User: What does the starting design look like, and how does it sit? It is a 94-residue minibinder against a bacterial type 1 glutamine amidotransferase domain-containing protein.

Target: MDLADNTGLASIASKIYENGGIVAGVCHGPAGLINIKLDNGKYLVDGKKINAFTNEEEAEVKLTQVVPFLLEDQLKSRGAKFEKSGLWQTHVVNDQRVITGQNPQSAKAVGEAILKELQK

Starting binder: GVEELIEILKERVEKYNAKSLIIFFPTVIRRSEDEEEAALSAITFTRDENGEVEVRPQEGVVPEDSPLHQRIIRSGHFTVEDLLAALEALRELN

Computed backbone of the complex, before any changes:
Amino acid sequence: MDLADNTGLASIASKIYENGGIVAGVCHGPAGLINIKLDNGKYLVDGKKINAFTNEEEAEVKLTQVVPFLLEDQLKSRGAKFEKSGLWQTHVVNDQRVITGQNPQSAKAVGEAILKELQK
Amino acid sequence: GVEELIEILKERVEKYNAKSLIIFFPTVIRRSEDEEEAALSAITFTRDENGEVEVRPQEGVVPEDSPLHQRIIRSGHFTVEDLLAALEALRELN
């Protein structure tokens, strides 16, 4: 069973978000966001600015087989407004307490965005 | 290390009375010397009924037949320690 389909973890994240908390992810971590639904039935990422490991970065690490689902494409299919920078560039987005970073190089920036959000 | 990052985040959640936080990141679980399993892990910071911050690792094992399994193995995974190391390495590159 695909982790993106883990309804237990998605339910935990939904409750965290609905109670005013922060949902964050870095690199491939935003795969965990794909199926999070809010109390209103909409996906968490629908209409939000989201970043994650990009299609270009997937190609660069030489996943040479055709992969039916790319993380960037999956997030877009849920209505995310995907934002990105170039290969291995730091990129972090915070939209309504959903904080996402592109790659391992973005990990520090994700941590800083979380700390900044916690101070609000 | 890992414990340090967790303590920093726990301290901030406590200080700002934030309700909770979840962080998703790719990991590899080492079962033995040469046996590894891909995971999409999370760390949750929540409050129990006494108001104490509870820090829990959450692990979602990725099935070997999932396309995500190969992506995590090939393209990007790291422990919380790797996350800390990446932060230090990025600081040095700037």
């Amino acid at each position: 069973m695909d982790l993106a389909d883990n309804t237990g973890l998605a339910s935990i994240a939904s409750k965290i978000y609905e109670n005013g908390g922060i949902v964050a992810g870095v690199c491939h971590g935003p795969a965990g966001l794909i199926n999070i639904k809010l109390d209103n039935g909409k996906y968490l990422v629908d209409g939000k600015k989201i970043n994650a490991f990009t299609n270009e970065e997937e190609a660069e690490v030489k996943l040479t087989q055709v992969v039916p689902f790319l993380l960037e494409d999956q997030l877009k299919s849920r209505g995310a407004k995907f934002e990105k920078s170039g290969l291995w560039q730091t990129h972090v987005v915070n939209d309504q307490r959903v904080i996402t970073g592109q790659n391992p190089q973005s990990a520090k920036a994700v941590g800083e965005a979380i700390l900044k959000e916690l101070q609000k | 290390g890992v414990e340090e990052l967790i303590e920093i985040l726990k301290e901030r959640v406590e200080k700002y009375n934030a309700k909770s936080l979840i962080i998703f990141f790719p990991t590899v679980i080492r079962r033995s010397e040469d046996e590894e399993e891909a995971a999409l892990s999370a760390i949750t910071f929540t409050r129990d009924e006494n108001g104490e911050v509870e820090v829990r690792p959450q692990e979602g094992v990725v099935p070997e037949d999932s396309p995500l399994h190969q992506r995590i193995i090939r393209s990007g995974h790291f422990t919380v320690e790797d996350l800390l190391a990446a932060l230090e390495a990025l600081r040095e590159l700037n």

Advisor: All structures and binding outcomes here come from computer prediction, not measurement. The binder's first strand pairs with the target's, binder Ile22 and Phe24 making backbone hydrogen bonds to target Ile22, Ala24 and Val26. Its second strand and both helices cover the surrounding, largely hydrophobic surface. This design is the first baseline, the best so far, to which swaps are made.

User: Is the binder worse with leucine 21 to lysine and leucine 90 to histidine?

Advisor: No, predicted binding is comparable. In the first strand, Leu21 packs against target Ile22 and Ile114. The pose shifts, and Lys21 meets target Ile16 and makes a backbone hydrogen bond to target Ile22. Position 90, in the second helix, has no lasting contact either way.

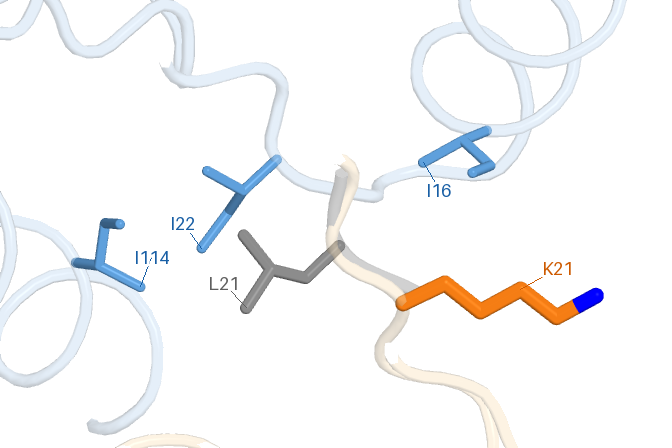
Leucine 21 to lysine near target Ile16, Ile22 and Ile114, with the old side chain gray, the new orange and the target's residues blue. Each close-up shows one of several predicted models, with close polar atoms joined by dashes; the discussion ignores those that don't recur across predictions.

User: How would valine 62 to methionine change engagement?

Advisor: Modelled engagement is about the same. This loop position lets go of target Leu3, while the second helix gains contacts that may compensate.

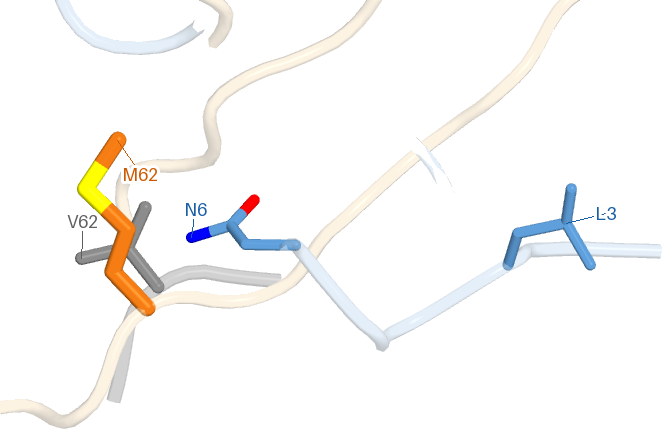
Valine 62 to methionine beside target Leu3 and Asn6.

User: True or false: tyrosine 16 to phenylalanine favors binding.

Advisor: False; predicted binding hardly changes. This first-helix ring keeps target Gln119 and trades Leu118 for Leu115, so the hydroxyl seems dispensable here.

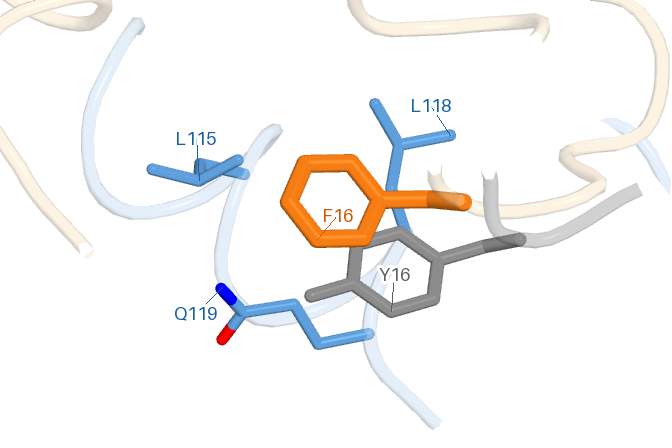
Tyrosine 16 to phenylalanine with target Leu115, Leu118 and Gln119.

User: Does leucine 87 to asparagine make a weaker binder?

Advisor: Not weaker, just equivalent in the prediction. Leu87, in the second helix, rests on target Ala107 and Lys108. Polar asparagine loses both, suggesting that this packing contributes little.

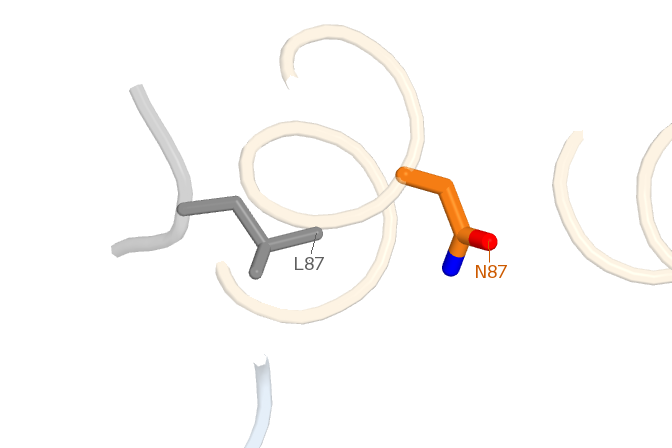
Leucine 87 to asparagine, the old binder laid onto the new pose, with no target residue close enough to draw.

User: Is arginine 74 to alanine likely to hurt?

Advisor: No, the interaction is expected to hold. Both second-helix residues touch target Leu63, so arginine's length and charge appear unnecessary.

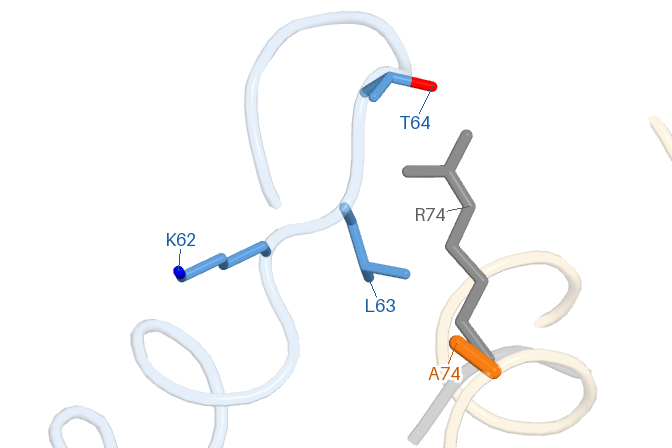
Arginine 74 to alanine near target Lys62, Leu63 and Thr64.

User: What is the net effect of proline 67 to leucine with leucine 87 to lysine?

Advisor: No net effect is predicted. Loop residue Pro67 only grazes the target, whereas Leu67 packs against target Val67 and Phe69. Lys87 gives up target Ala107 and Lys108.

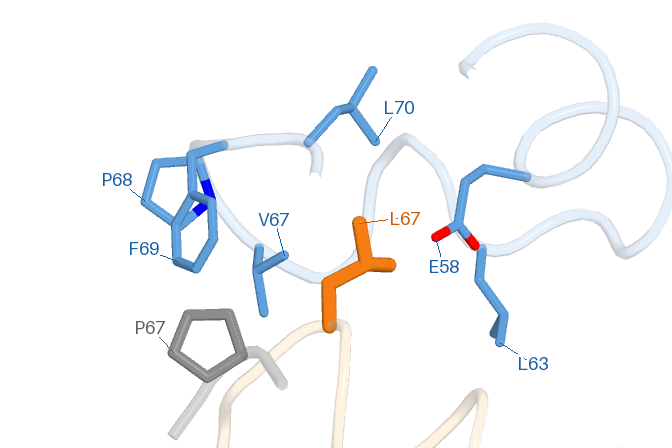
Proline 67 to leucine among target Leu63, Val67, Pro68 and Phe69.

User: Is binding worse with phenylalanine 78 to threonine and arginine 91 to tyrosine?

Advisor: No, it is computed to be comparable. Both sit in the second helix. The smaller Thr78 loses the ring's contacts with target Val26 and Pro104, and position 91 has no regular partner before or after.

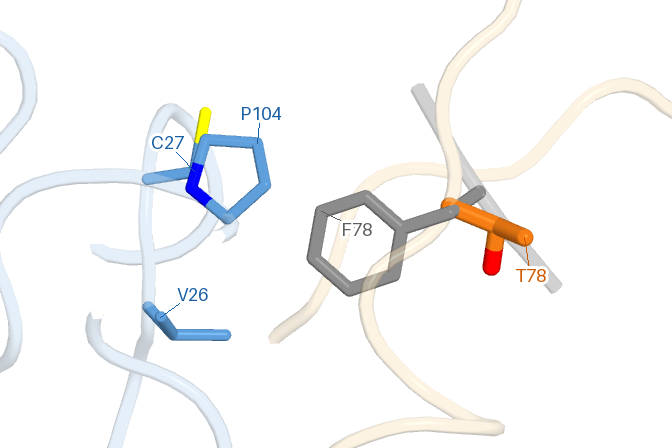
Phenylalanine 78 to threonine near target Val26, Cys27 and Pro104.

User: How would alanine 18 to valine with leucine 21 to arginine change engagement?

Advisor: Predicted engagement weakens greatly, and no reliable pose emerges. In the baseline, loop residue Ala18 brushes target Leu118, and Leu21 packs on target Ile22 and Ile114. Added bulk may crowd the strand pairing, but neither swap is isolated. Lysine is tolerated at 21, so charge alone is a poor explanation.

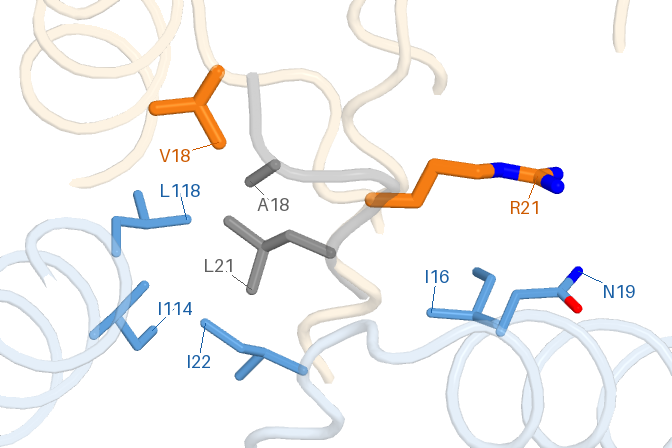
Leucine 21 to arginine and alanine 18 to valine near target Ile16, Ile22, Ile114 and Leu118.

User: True or false: serine 20 to glycine favors binding.

Advisor: True, as predicted, and it becomes the baseline. Just before the first strand, Gly20 keeps the backbone hydrogen bond to target Ile22 but loses serine's contact with target Ile16. Binder Tyr16 gains a hydrogen bond to target Gln119, and binder Lys19 reaches target Gly20, though some contacts lapse elsewhere. Glycine's flexibility may help the loop settle.

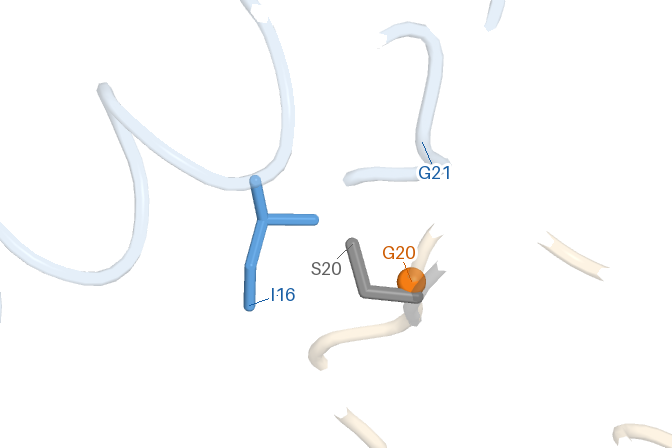
Serine 20 to glycine beside target Ile16 and Gly21.

User: Do tyrosine 16 to arginine and serine 75 to asparagine make a weaker binder?

Advisor: No, the modelled binding is equivalent. Arg16 still lies against target Leu118 and Gln119 but loses the hydrogen bond. In the second helix, Ser75 skims target His28 and Pro104, whereas Asn75 hydrogen-bonds to target Glu58 and touches Val61. The changes may offset each other.

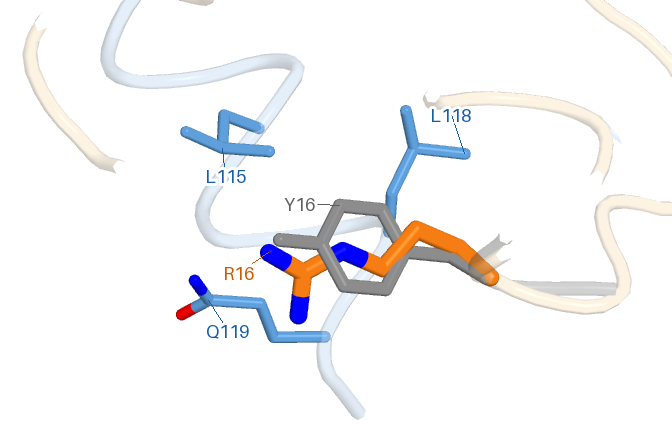
Tyrosine 16 to arginine with target Leu115, Leu118 and Gln119.

User: Is aspartate 82 to asparagine likely to hurt?

Advisor: No, it is predicted to help, and it joins the baseline. Asp82, in the second helix, scarcely reaches target Ala107. Asn82 packs there and hydrogen-bonds to the backbone of target Pro104. A neutral amide can donate that bond, which aspartate cannot, and is probably easier to bury.

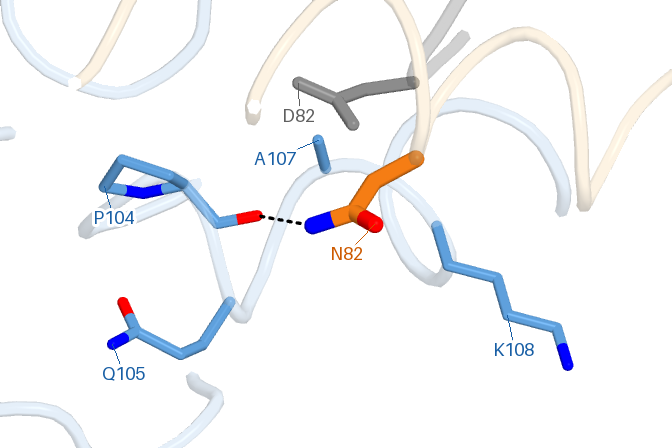
Aspartate 82 to asparagine near target Pro104, Gln105, Ala107 and Lys108.

User: What is the net effect of isoleucine 22 to proline with alanine 42 to valine?

Advisor: A large predicted loss, with no dependable pose. Binder Ile22 packs against target Leu9, Ala13, Ile16 and Val23 and pairs with the target's backbone. Proline lacks the amide hydrogen for that pairing, making it the likelier cause. However, valine could also crowd target Leu9, which second-strand Ala42 touches.

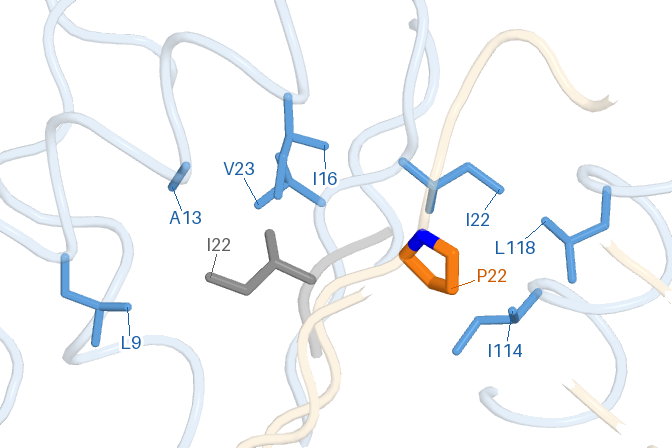
Isoleucine 22 to proline, the variant laid onto the baseline pose, near target Leu9, Ala13, Ile16, Ile22 and Val23.

User: Is binding worse with arginine 71 to histidine and threonine 79 to isoleucine?

Advisor: No, it is predicted to be better, and both second-helix swaps are carried forward. His71 gives up arginine's salt bridge to target Glu58 and contacts with His28 and Leu63, keeping Val61 and adding Phe53. Where Thr79 makes only glancing contact, Ile79 packs against target Cys27, Pro104 and Ala107. Better hydrophobic packing may explain the gain, though neither swap can be credited alone. Binder Asn82 loses its hydrogen bond, so that bond seems inessential.

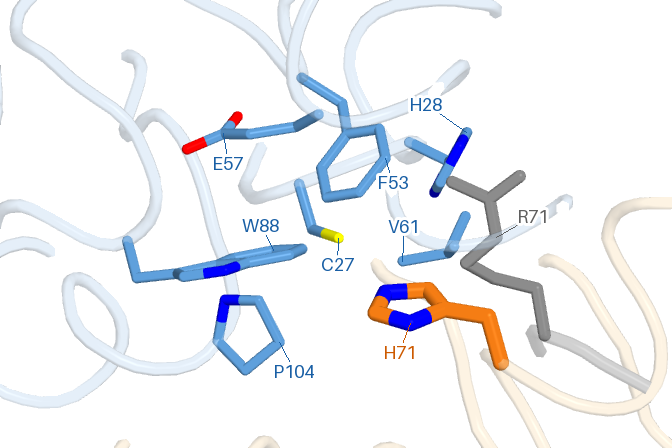
Arginine 71 to histidine near target His28, Phe53, Glu57 and Val61.

User: How would serine 75 to glutamine change engagement?

Advisor: It leaves predicted engagement much as it is. Both residues touch target Pro104, and the longer amide finds no new partner.

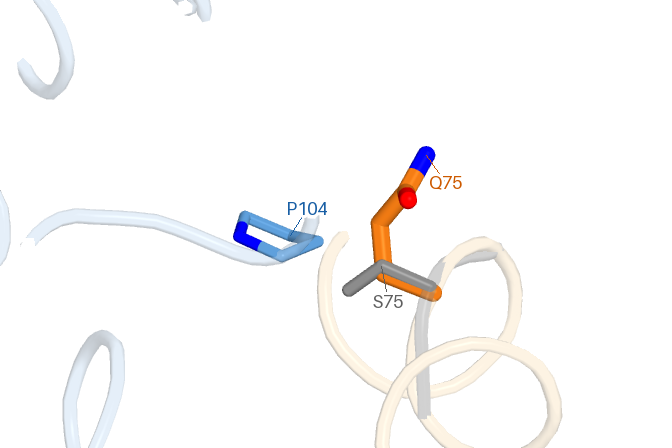
Serine 75 to glutamine beside target Pro104.

User: True or false: leucine 40 to histidine favors binding.

Advisor: False; it strongly disfavors predicted binding. Leu40, in the second strand, fits against target Leu3 and His28. His40 meets target Ala31 and Gly32 instead, and binder Leu83 loses target Val110. A flat, polar ring probably suits this spot poorly.

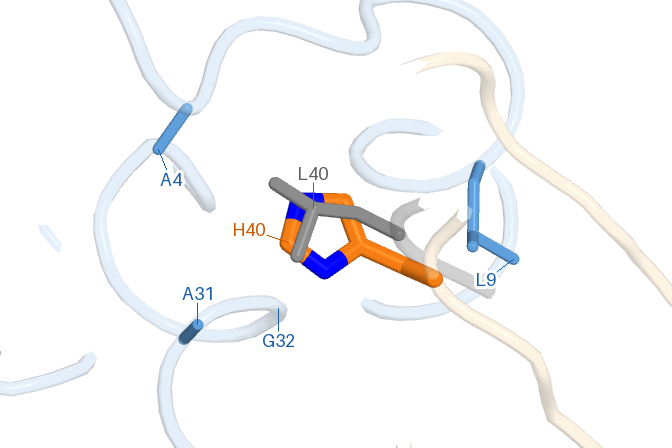
Leucine 40 to histidine, the old binder laid onto the new pose, near target Ala4, Leu9, Ala31 and Gly32.

User: Do leucine 40 to phenylalanine and serine 75 to glutamine make a weaker binder?

Advisor: Yes, weaker in the prediction. Phe40 keeps target Leu3 and His28 and adds Met1, while Gln75 stays on target Pro104. Since Gln75 alone is neutral, phenylalanine is the likely cause. The contacts don't explain the loss, though both rings may fit less well than leucine.

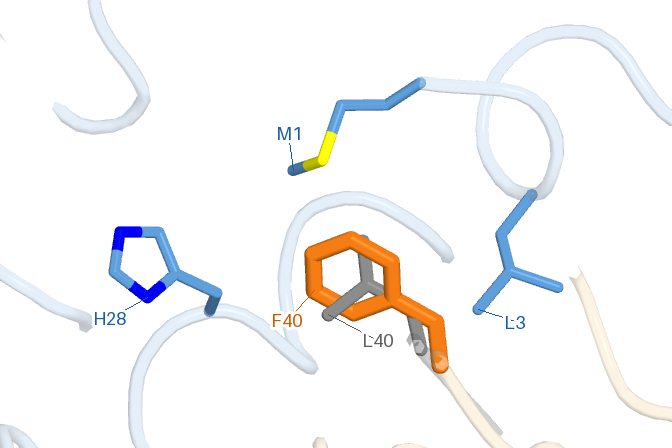
Leucine 40 to phenylalanine with target Met1, Leu3 and His28.

User: Which design comes out best, and what does this target want?

Advisor: The best carries Gly20, His71, Ile79 and Asn82. It is predicted to bind far better than the start, with a confidently modelled interface.

Final binder: GVEELIEILKERVEKYNAKGLIIFFPTVIRRSEDEEEAALSAITFTRDENGEVEVRPQEGVVPEDSPLHQHIIRSGHFIVENLLAALEALRELN

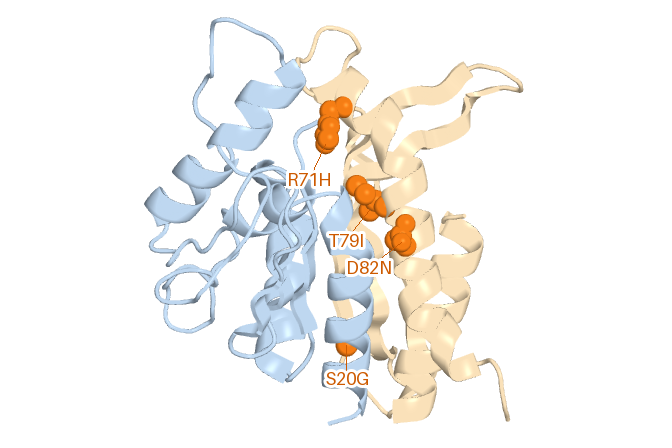
The final complex, target pale blue and binder pale orange, with side chains that differ from the start as orange spheres.

The predictions favor preserving the strand pairing, with hydrophobic binder Ile22 and Phe24 against the target patch around Leu9, and glycine at 20 leading in. They favor leucine at 40, against target Leu3 and His28. Along the second helix, they favor neutral asparagine at 82 near target Ala107, and His71 together with hydrophobic Ile79, covering target Phe53, Val61, Cys27 and Pro104.

Binder positions 16, 62, 74, 75, 78 and 87 tolerate the swaps tried, without gain. The predictions argue against histidine or phenylalanine at 40, Pro22 combined with Val42, and Val18 combined with Arg21.